# Reshaping a nanobody against a bacterial DUF503 protein

Target, a bacterial DUF503 domain-containing protein: MTIGLLEVKIKIDNSHSLKEKRMILRSLKERLRNKFNIAISEVGEQDKWQISQLCLVSVNTDKRFLNSLLCKIMEFIQNFPQIEVIDYHTEFI

Starting nanobody: QVQLQESGGGLVQPGGSLRLSCAASGSISSFLTVGWYRQPPGKQREWVATILNQGGTDYADSVKGRFAISRDNAKNTVYLQMNDLKPEDTAVYYCNALERGRKSWGQGTQVTVSS

Predicted complex (target, then binder):
Amino acid sequence: MTIGLLEVKIKIDNSHSLKEKRMILRSLKERLRNKFNIAISEVGEQDKWQISQLCLVSVNTDKRFLNSLLCKIMEFIQNFPQIEVIDYHTEFI
Amino acid sequence: QVQLQESGGGLVQPGGSLRLSCAASGSISSFLTVGWYRQPPGKQREWVATILNQGGTDYADSVKGRFAISRDNAKNTVYLQMNDLKPEDTAVYYCNALERGRKSWGQGTQVTVSS
């Protein structure tokens, strides 16, 4: 059994309030949960209007499946409207 | 600003192979992801393959098992090895790189699979 972890730091373009940031993040997280078998939460930068730190996890017996999943998630995030990926880190536990 | 240039396209018969290259004007060690996309005639651009800087790879179902993405940091180049090519693989192939907050696209290279 392996846990795939992805931490991603993102910038939200043209966000001028925590309310605008929260709306965009809610949409991103809902889309990710609907498309992928993951748990996801904002884990840092909650007080910033244009920056967020997200963490997501998924469990599988097959590490190759988890690698593929994390690639798909990165493709989804980097192509999401108003979102720019600043950095990411993946880990298998 | 990094510039990307694709090469290695051409005309090939069904069942043949090509290797595409995506050469960067600077170091690719700063790239978070590199992807290959293609635009078939009269159709929208579609994703083909991605490689993460930590080494994970993934492929579209239509090319899985036939295509392989790899990177050579010393040559600042990402490759797409395409085997068992089919007429459906005919498209302009583009590479795309994500740096911190920026995406860059190459100009494209034509791949034509025809008997």
């Amino acid at each position: 059994m392996t846990i795939g972890l992805l931490e991603v730091k993102i910038k939200i373009d043209n966000s001028h309030s925590l309310k605008e940031k929260r709306m965009i993040l809610r949409s991103l997280k809902e889309r990710l949960r609907n498309k992928f078998n993951i748990a996801i939460s904002e884990v840092g930068e909650q007080d910033k209007w244009q920056i967020s730190q997200l963490c997501l996890v998924s469990v599988n017996t097959d590490k190759r499946f988890l690698n593929s999943l994390l690639c798909k998630i990165m493709e989804f995030i980097q192509n999401f409207p108003q979102i720019e990926v600043i950095d990411y880190h993946t880990e298998f536990i | 600003q990094v510039q990307l240039q694709e090469s290695g396209g051409g005309l090939v018969q069904p069942g043949g192979s090509l290797r595409l290259s995506c050469a960067a004007s600077g170091s690719i060690s700063s790239f978070l992801t590199v992807g290959w996309y293609r635009q078939p005639p009269g159709k929208q651009r579609e994703w083909v393959a991605t490689i993460l800087n930590q080494g994970g790879t993934d492929y579209a179902d239509s090319v899985k098992g036939r295509f392989a993405i790899s990177r050579d940091n010393a040559k600042n180049t990402v490759y797409l090895q395409m085997n068992d090519l089919k007429p459906e693989d005919t498209a302009v192939y583009y590479c795309n790189a994500l740096e911190r907050g920026r995406k860059s696209w190459g100009q494209g290279t034509q791949v034509t699979v025809s008997s």

The target site pairs a helical face, including C71, K72, M74 and Q78, with a strand running through D87, Y88 and T90. Numbering is sequential along each chain, not by an antibody scheme. All structures and binding effects here are predictions, not experimental results.

Each candidate makes swaps in the incumbent, the best nanobody so far. They carry forward only if the candidate replaces it.

## L32R

Problem: In CDR1, L32 rests against target D87 and Y88, and its backbone hydrogen-bonds to Y88. What does arginine do here?

Solution: Predicted binding is reduced. Although an aspartate is nearby, the model finds no reliable placement, leaving the cause unclear.

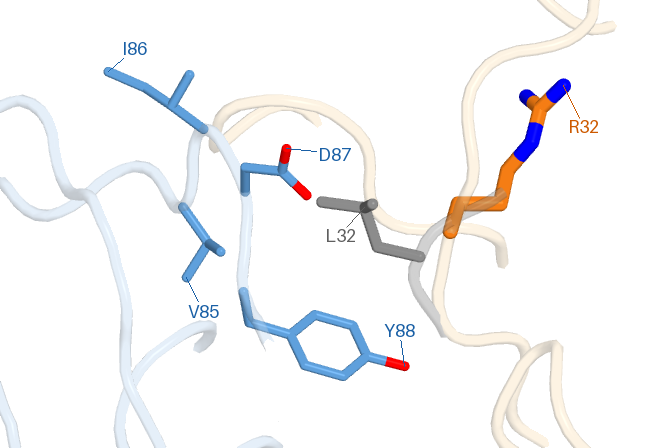
L32R overlaid on the earlier pose, with the old side chain gray, the new one orange and target V85–Y88 blue. In every panel, a dashed line is a polar contact in that particular model; some don't hold up in repeat predictions, and the text doesn't count them.

## L32I, T57K and R100Q

Problem: L32 lies against the target strand, T57 in CDR2 grazes the target helix, and R100 in CDR3 contacts target I86 and salt-bridges to D87. How do isoleucine, lysine and glutamine fare?

Solution: The candidate is predicted to bind worse, and its position is uncertain. Glutamine cannot keep the salt bridge, which may contribute.

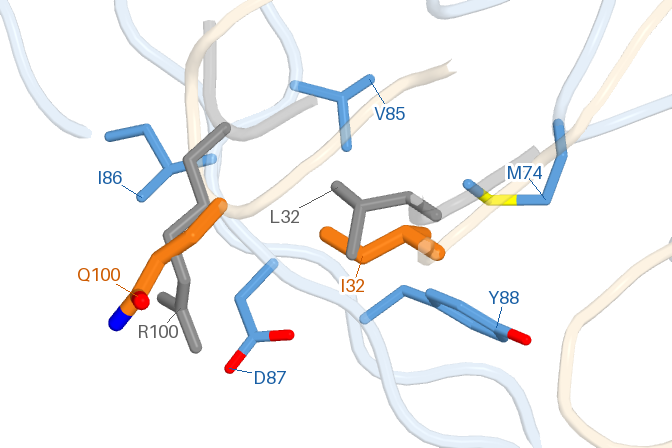
L32I and R100Q beside target I86, D87 and Y88.

## Q54V and R100K

Problem: Q54 in CDR2 hydrogen-bonds to target Y88 and T90, while R100 pairs with target D87. What follows from valine and lysine?

Solution: Predicted binding is essentially unchanged, so the incumbent stays. V54 loses the hydrogen bonds but still touches target T90, K100 keeps the salt bridge, and binder L52 gains contact with target L70, perhaps offsetting the loss.

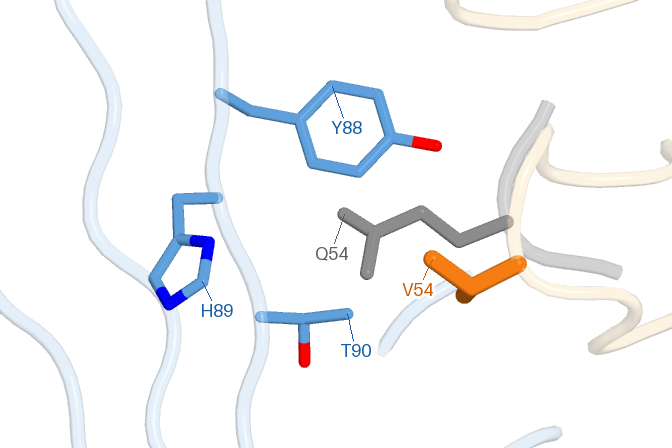
Q54V beside target Y88, H89 and T90.

## L32F, T57V and K103Y

Problem: L32 meets the target strand, T57 skims the helix, and K103 in CDR3 hydrogen-bonds to target Q78 and N79. How do phenylalanine, valine and tyrosine compare?

Solution: By the model, this candidate is less likely to bind. No dependable interface emerges to show which swap is responsible.

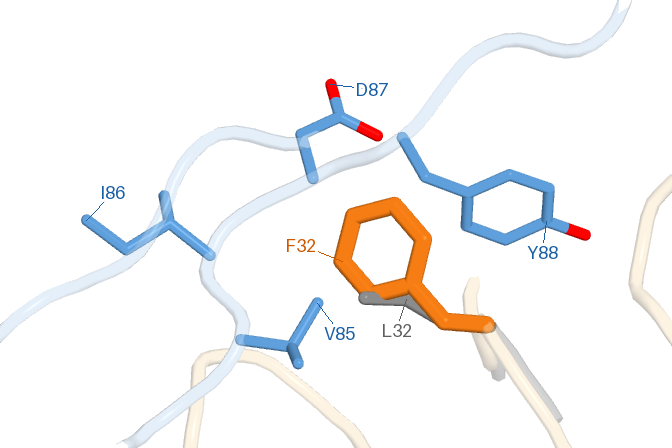
L32F overlaid on the earlier pose, near target V85–Y88.

## T33Q and G101L

Problem: T33 in CDR1 hydrogen-bonds to target Q78, and G101 in CDR3 pairs backbone to backbone with target V85. What happens when both grow?

Solution: The swaps are predicted to be damaging. The geometry is unresolved, but leucine may disfavor a backbone shape that glycine allows.

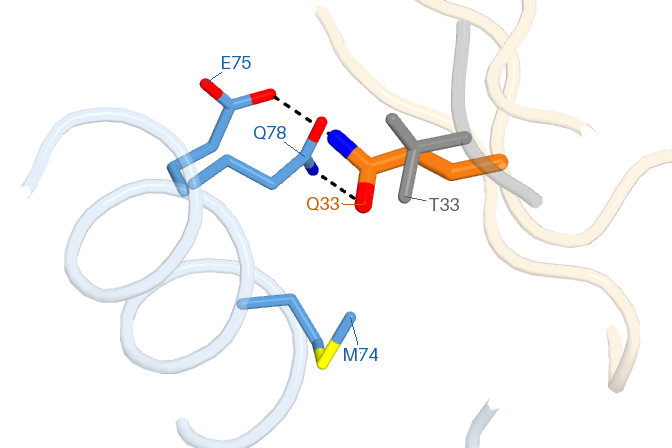
T33Q beside target M74, E75 and Q78.

## S30K, F31G and E99R

Problem: S30 and F31 in CDR1 make no lasting target contact, and E99 in CDR3 only brushes target V85. What do lysine, glycine and arginine bring?

Solution: Predicted binding is improved, and this becomes the incumbent. The new residues touch the target only lightly, but the nanobody shifts. Binder T50 gains contact with target C71, L52 with target L70, and N53 with the backbone of target Y88, while hydrogen bonds to target E75 disappear. The repositioning may explain the gain, though no swap can be credited alone.

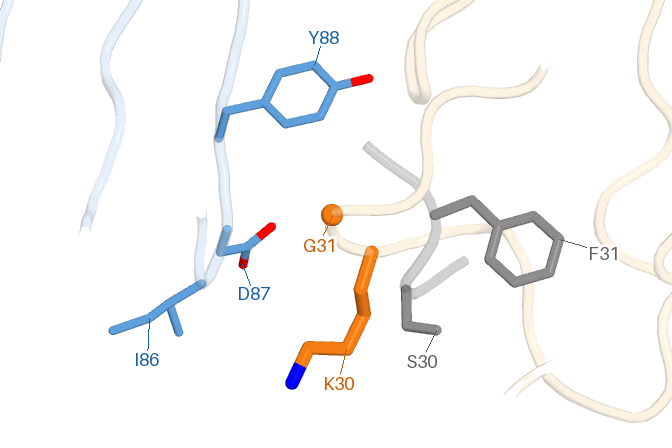
F31G and S30K near target I86–Y88, with the old binder overlaid on the new pose.

## T33L and L52F

Problem: T33 now hydrogen-bonds to target Y88, and L52 in CDR2 nestles among target L70, C71, M74 and Y88. How do larger hydrophobic residues fare?

Solution: Predicted binding is greatly reduced, with no convincing docked arrangement. Phenylalanine may crowd the patch, and leucine at 33 cannot hydrogen-bond through its side chain.

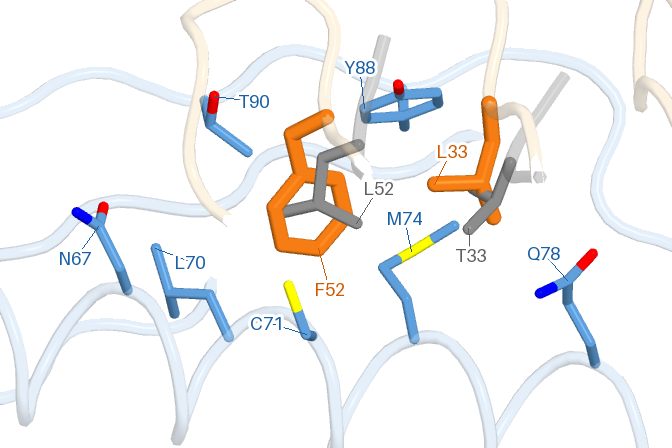
L52F and T33L beside target L70, C71, M74 and Y88.

## T50A, L52I and G56D

Problem: Within CDR2, T50 touches target C71, L52 occupies the hydrophobic patch, and G56 grazes target N67 and C71. What do alanine, isoleucine and aspartate do?

Solution: They are predicted to strongly destabilize the complex. Contacts cannot be assigned, but the shorter alanine and differently branched isoleucine may fit the helix poorly.

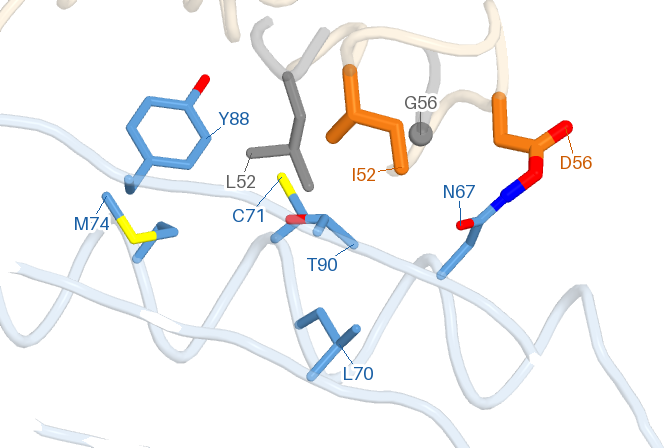
L52I and G56D beside target N67, L70, C71 and M74.

## Q54A and G56S

Problem: Q54 now hydrogen-bonds to target H89 and T90, and G56 sits near target N67 and C71. What if the first shrinks and the second grows?

Solution: The candidate is predicted to bind far worse and has no settled position. Since Q54V is tolerated alongside R100K in the starting design, losing glycine is a plausible but unproven cause.

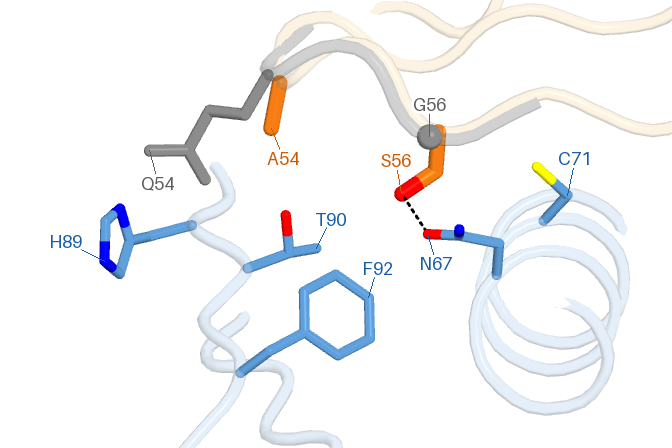
Q54A and G56S beside target N67, C71, H89 and T90.

## G31W and R99L

Problem: G31 lightly touches target Q78 and I86–Y88, and R99 brushes target Q78. How do tryptophan and leucine compare?

Solution: The model rates binding as less likely and offers no firm geometry. Bulk at 31 or lost charge at 99 might undo the earlier repositioning.

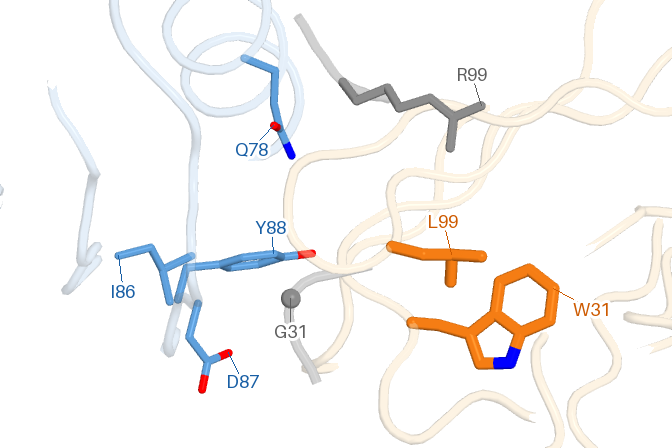
G31W and R99L overlaid on the earlier pose, near target Q78 and I86–Y88.

## N53S, D58E and R99Y

Problem: In CDR2, N53 hydrogen-bonds to target Y88, while D58 bonds to target S68 and salt-bridges to K72. R99 skims target Q78. What do serine, glutamate and tyrosine change?

Solution: The combination is predicted to be highly damaging, and no clear interface forms. The polar contacts may depend on side-chain length, although tyrosine could also be responsible.

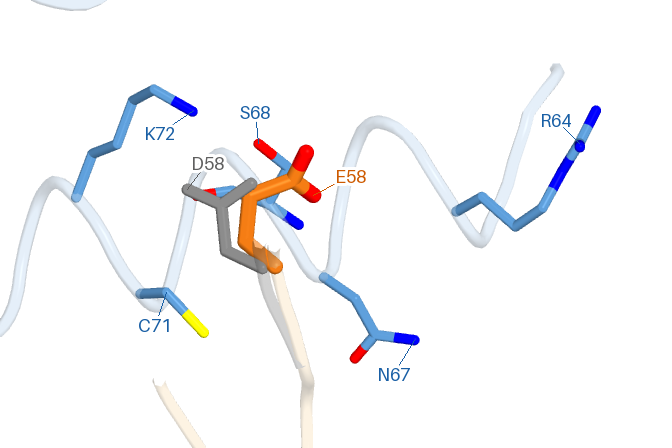
D58E overlaid on the earlier pose, near target S68, C71 and K72.

## G55E

Problem: G55 in CDR2 has no persistent target contact. What does glutamate do?

Solution: This swap is predicted to be advantageous and joins the incumbent. E55 lies against target F92, and its backbone hydrogen-bonds to target T90. The backbones of binder G56 and T57 now bond to target N67, while N53 and Q54 lose some hydrogen bonds. The benefit probably reflects packing and loop placement more than charge.

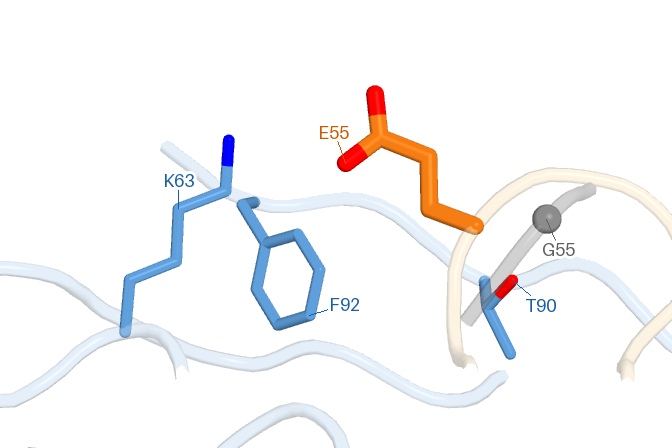
G55E beside target K63, T90 and F92.

## K30I, L52F and R99K

Problem: K30 now touches target D87, L52 remains on its hydrophobic patch, and R99 salt-bridges to target E84. How do isoleucine, phenylalanine and lysine fare?

Solution: By the model, binding is far less likely, with no trustworthy placement. L52F again accompanies a large loss, which suggests crowding without isolating it.

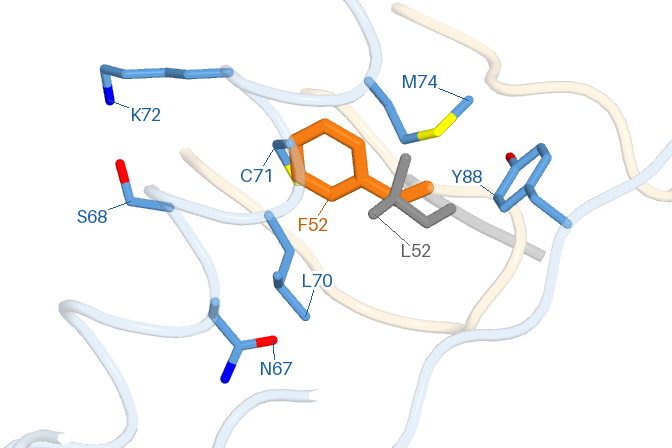
L52F overlaid on the earlier pose, near target L70, C71, M74 and Y88.

## L32R and T57D

Problem: Through their backbones, L32 hydrogen-bonds to target Y88 and T57 to target N67. What happens when both become charged?

Solution: Predicted binding is greatly improved, giving a new incumbent. Both backbone bonds persist, and D57 adds a salt bridge and a backbone hydrogen bond to target R64, while binder K30 leaves target D87. The charge pair is the likeliest explanation. Still, L32R alone reduces predicted binding only as tested in the starting design, so its role in this shifted complex is unknown.

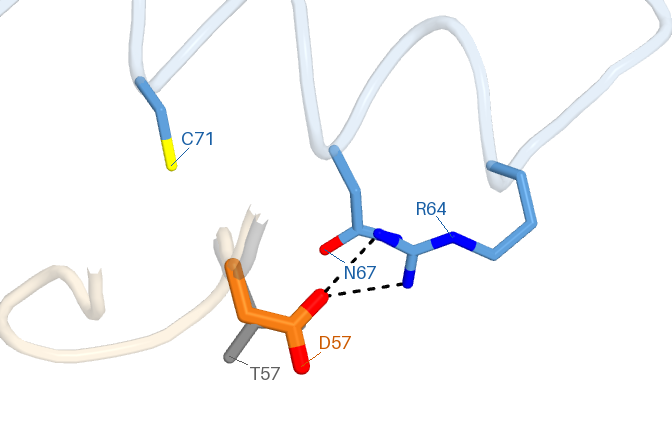
T57D beside target R64, N67 and C71.

## N53V and E55Y

Problem: N53 hydrogen-bonds to the backbone and side chain of target Y88, and E55 lies along target T90, E91 and F92. What do valine and tyrosine offer?

Solution: This candidate is predicted to bind much worse. Its contacts are uncertain, but valine lacks asparagine's hydrogen-bonding amide, a plausible cost.

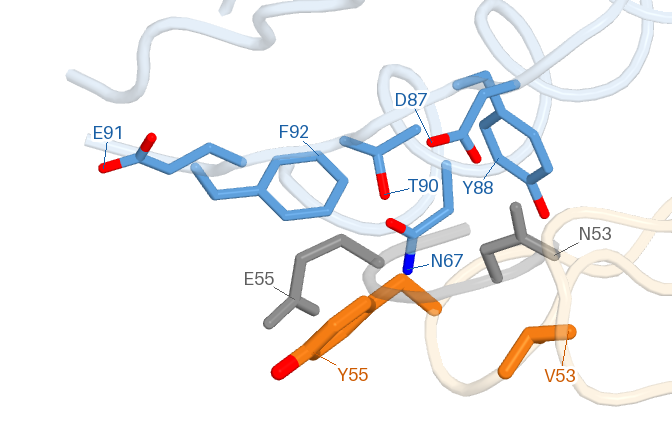
E55Y and N53V beside target Y88, T90, E91 and F92.

## T33D, L52G and L98R

Problem: T33 now rests on target M74 and Y88, which L52 also contacts. L98 in CDR3 touches and backbone-bonds to target Q78. What follows from aspartate, glycine and arginine?

Solution: The swaps are predicted to destabilize the complex severely, leaving no well-defined arrangement. Stripping away leucine at 52 while placing a charge beside the hydrophobic patch probably contributes.

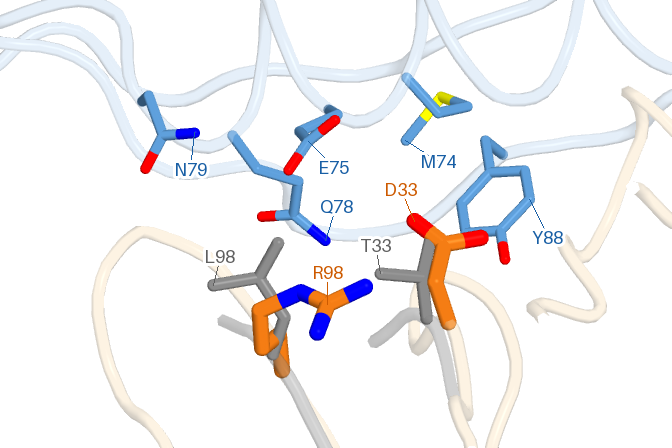
L98R and T33D overlaid on the earlier pose, near target M74, Q78 and Y88.

## What the target wants

The best design carries S30K, F31G, L32R, G55E, T57D and E99R. It is predicted to bind far better than the start, with a confidently modelled interface.

Final nanobody: QVQLQESGGGLVQPGGSLRLSCAASGSISKGRTVGWYRQPPGKQREWVATILNQEGDDYADSVKGRFAISRDNAKNTVYLQMNDLKPEDTAVYYCNALRRGRKSWGQGTQVTVSS

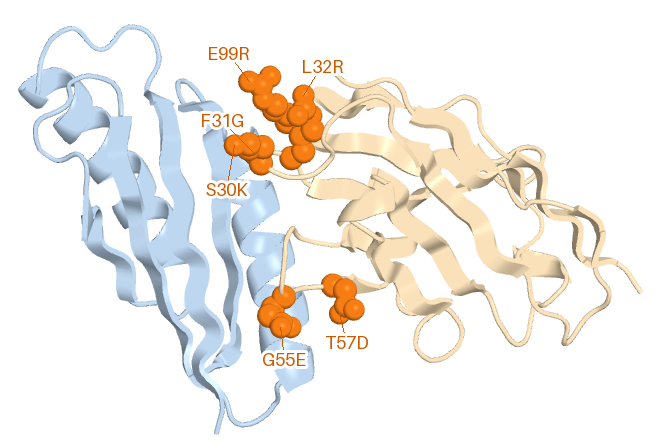
The final complex, with the target pale blue, the binder pale orange and side chains that differ from the start as orange spheres.

The predictions favor a CDR2 that spans the target's helix and strand. At its center, leucine at 52 covers target L70, C71, M74 and Y88, supported by threonines at 33 and 50. Asparagine at 53 hydrogen-bonds to target Y88, glutamate at 55 lies along target T90–F92, and aspartates at 57 and 58 meet target R64 and K72. In CDR3, arginines at 99 and 100 pair with target E84, the latter also with D13. Glycines at 31, 56 and 101 supply backbone hydrogen bonds.

The predictions disfavor resizing or reshaping binder L52, replacing T33 or N53, and enlarging those glycines. These warnings come from combined swaps, so each is tentative for any single position.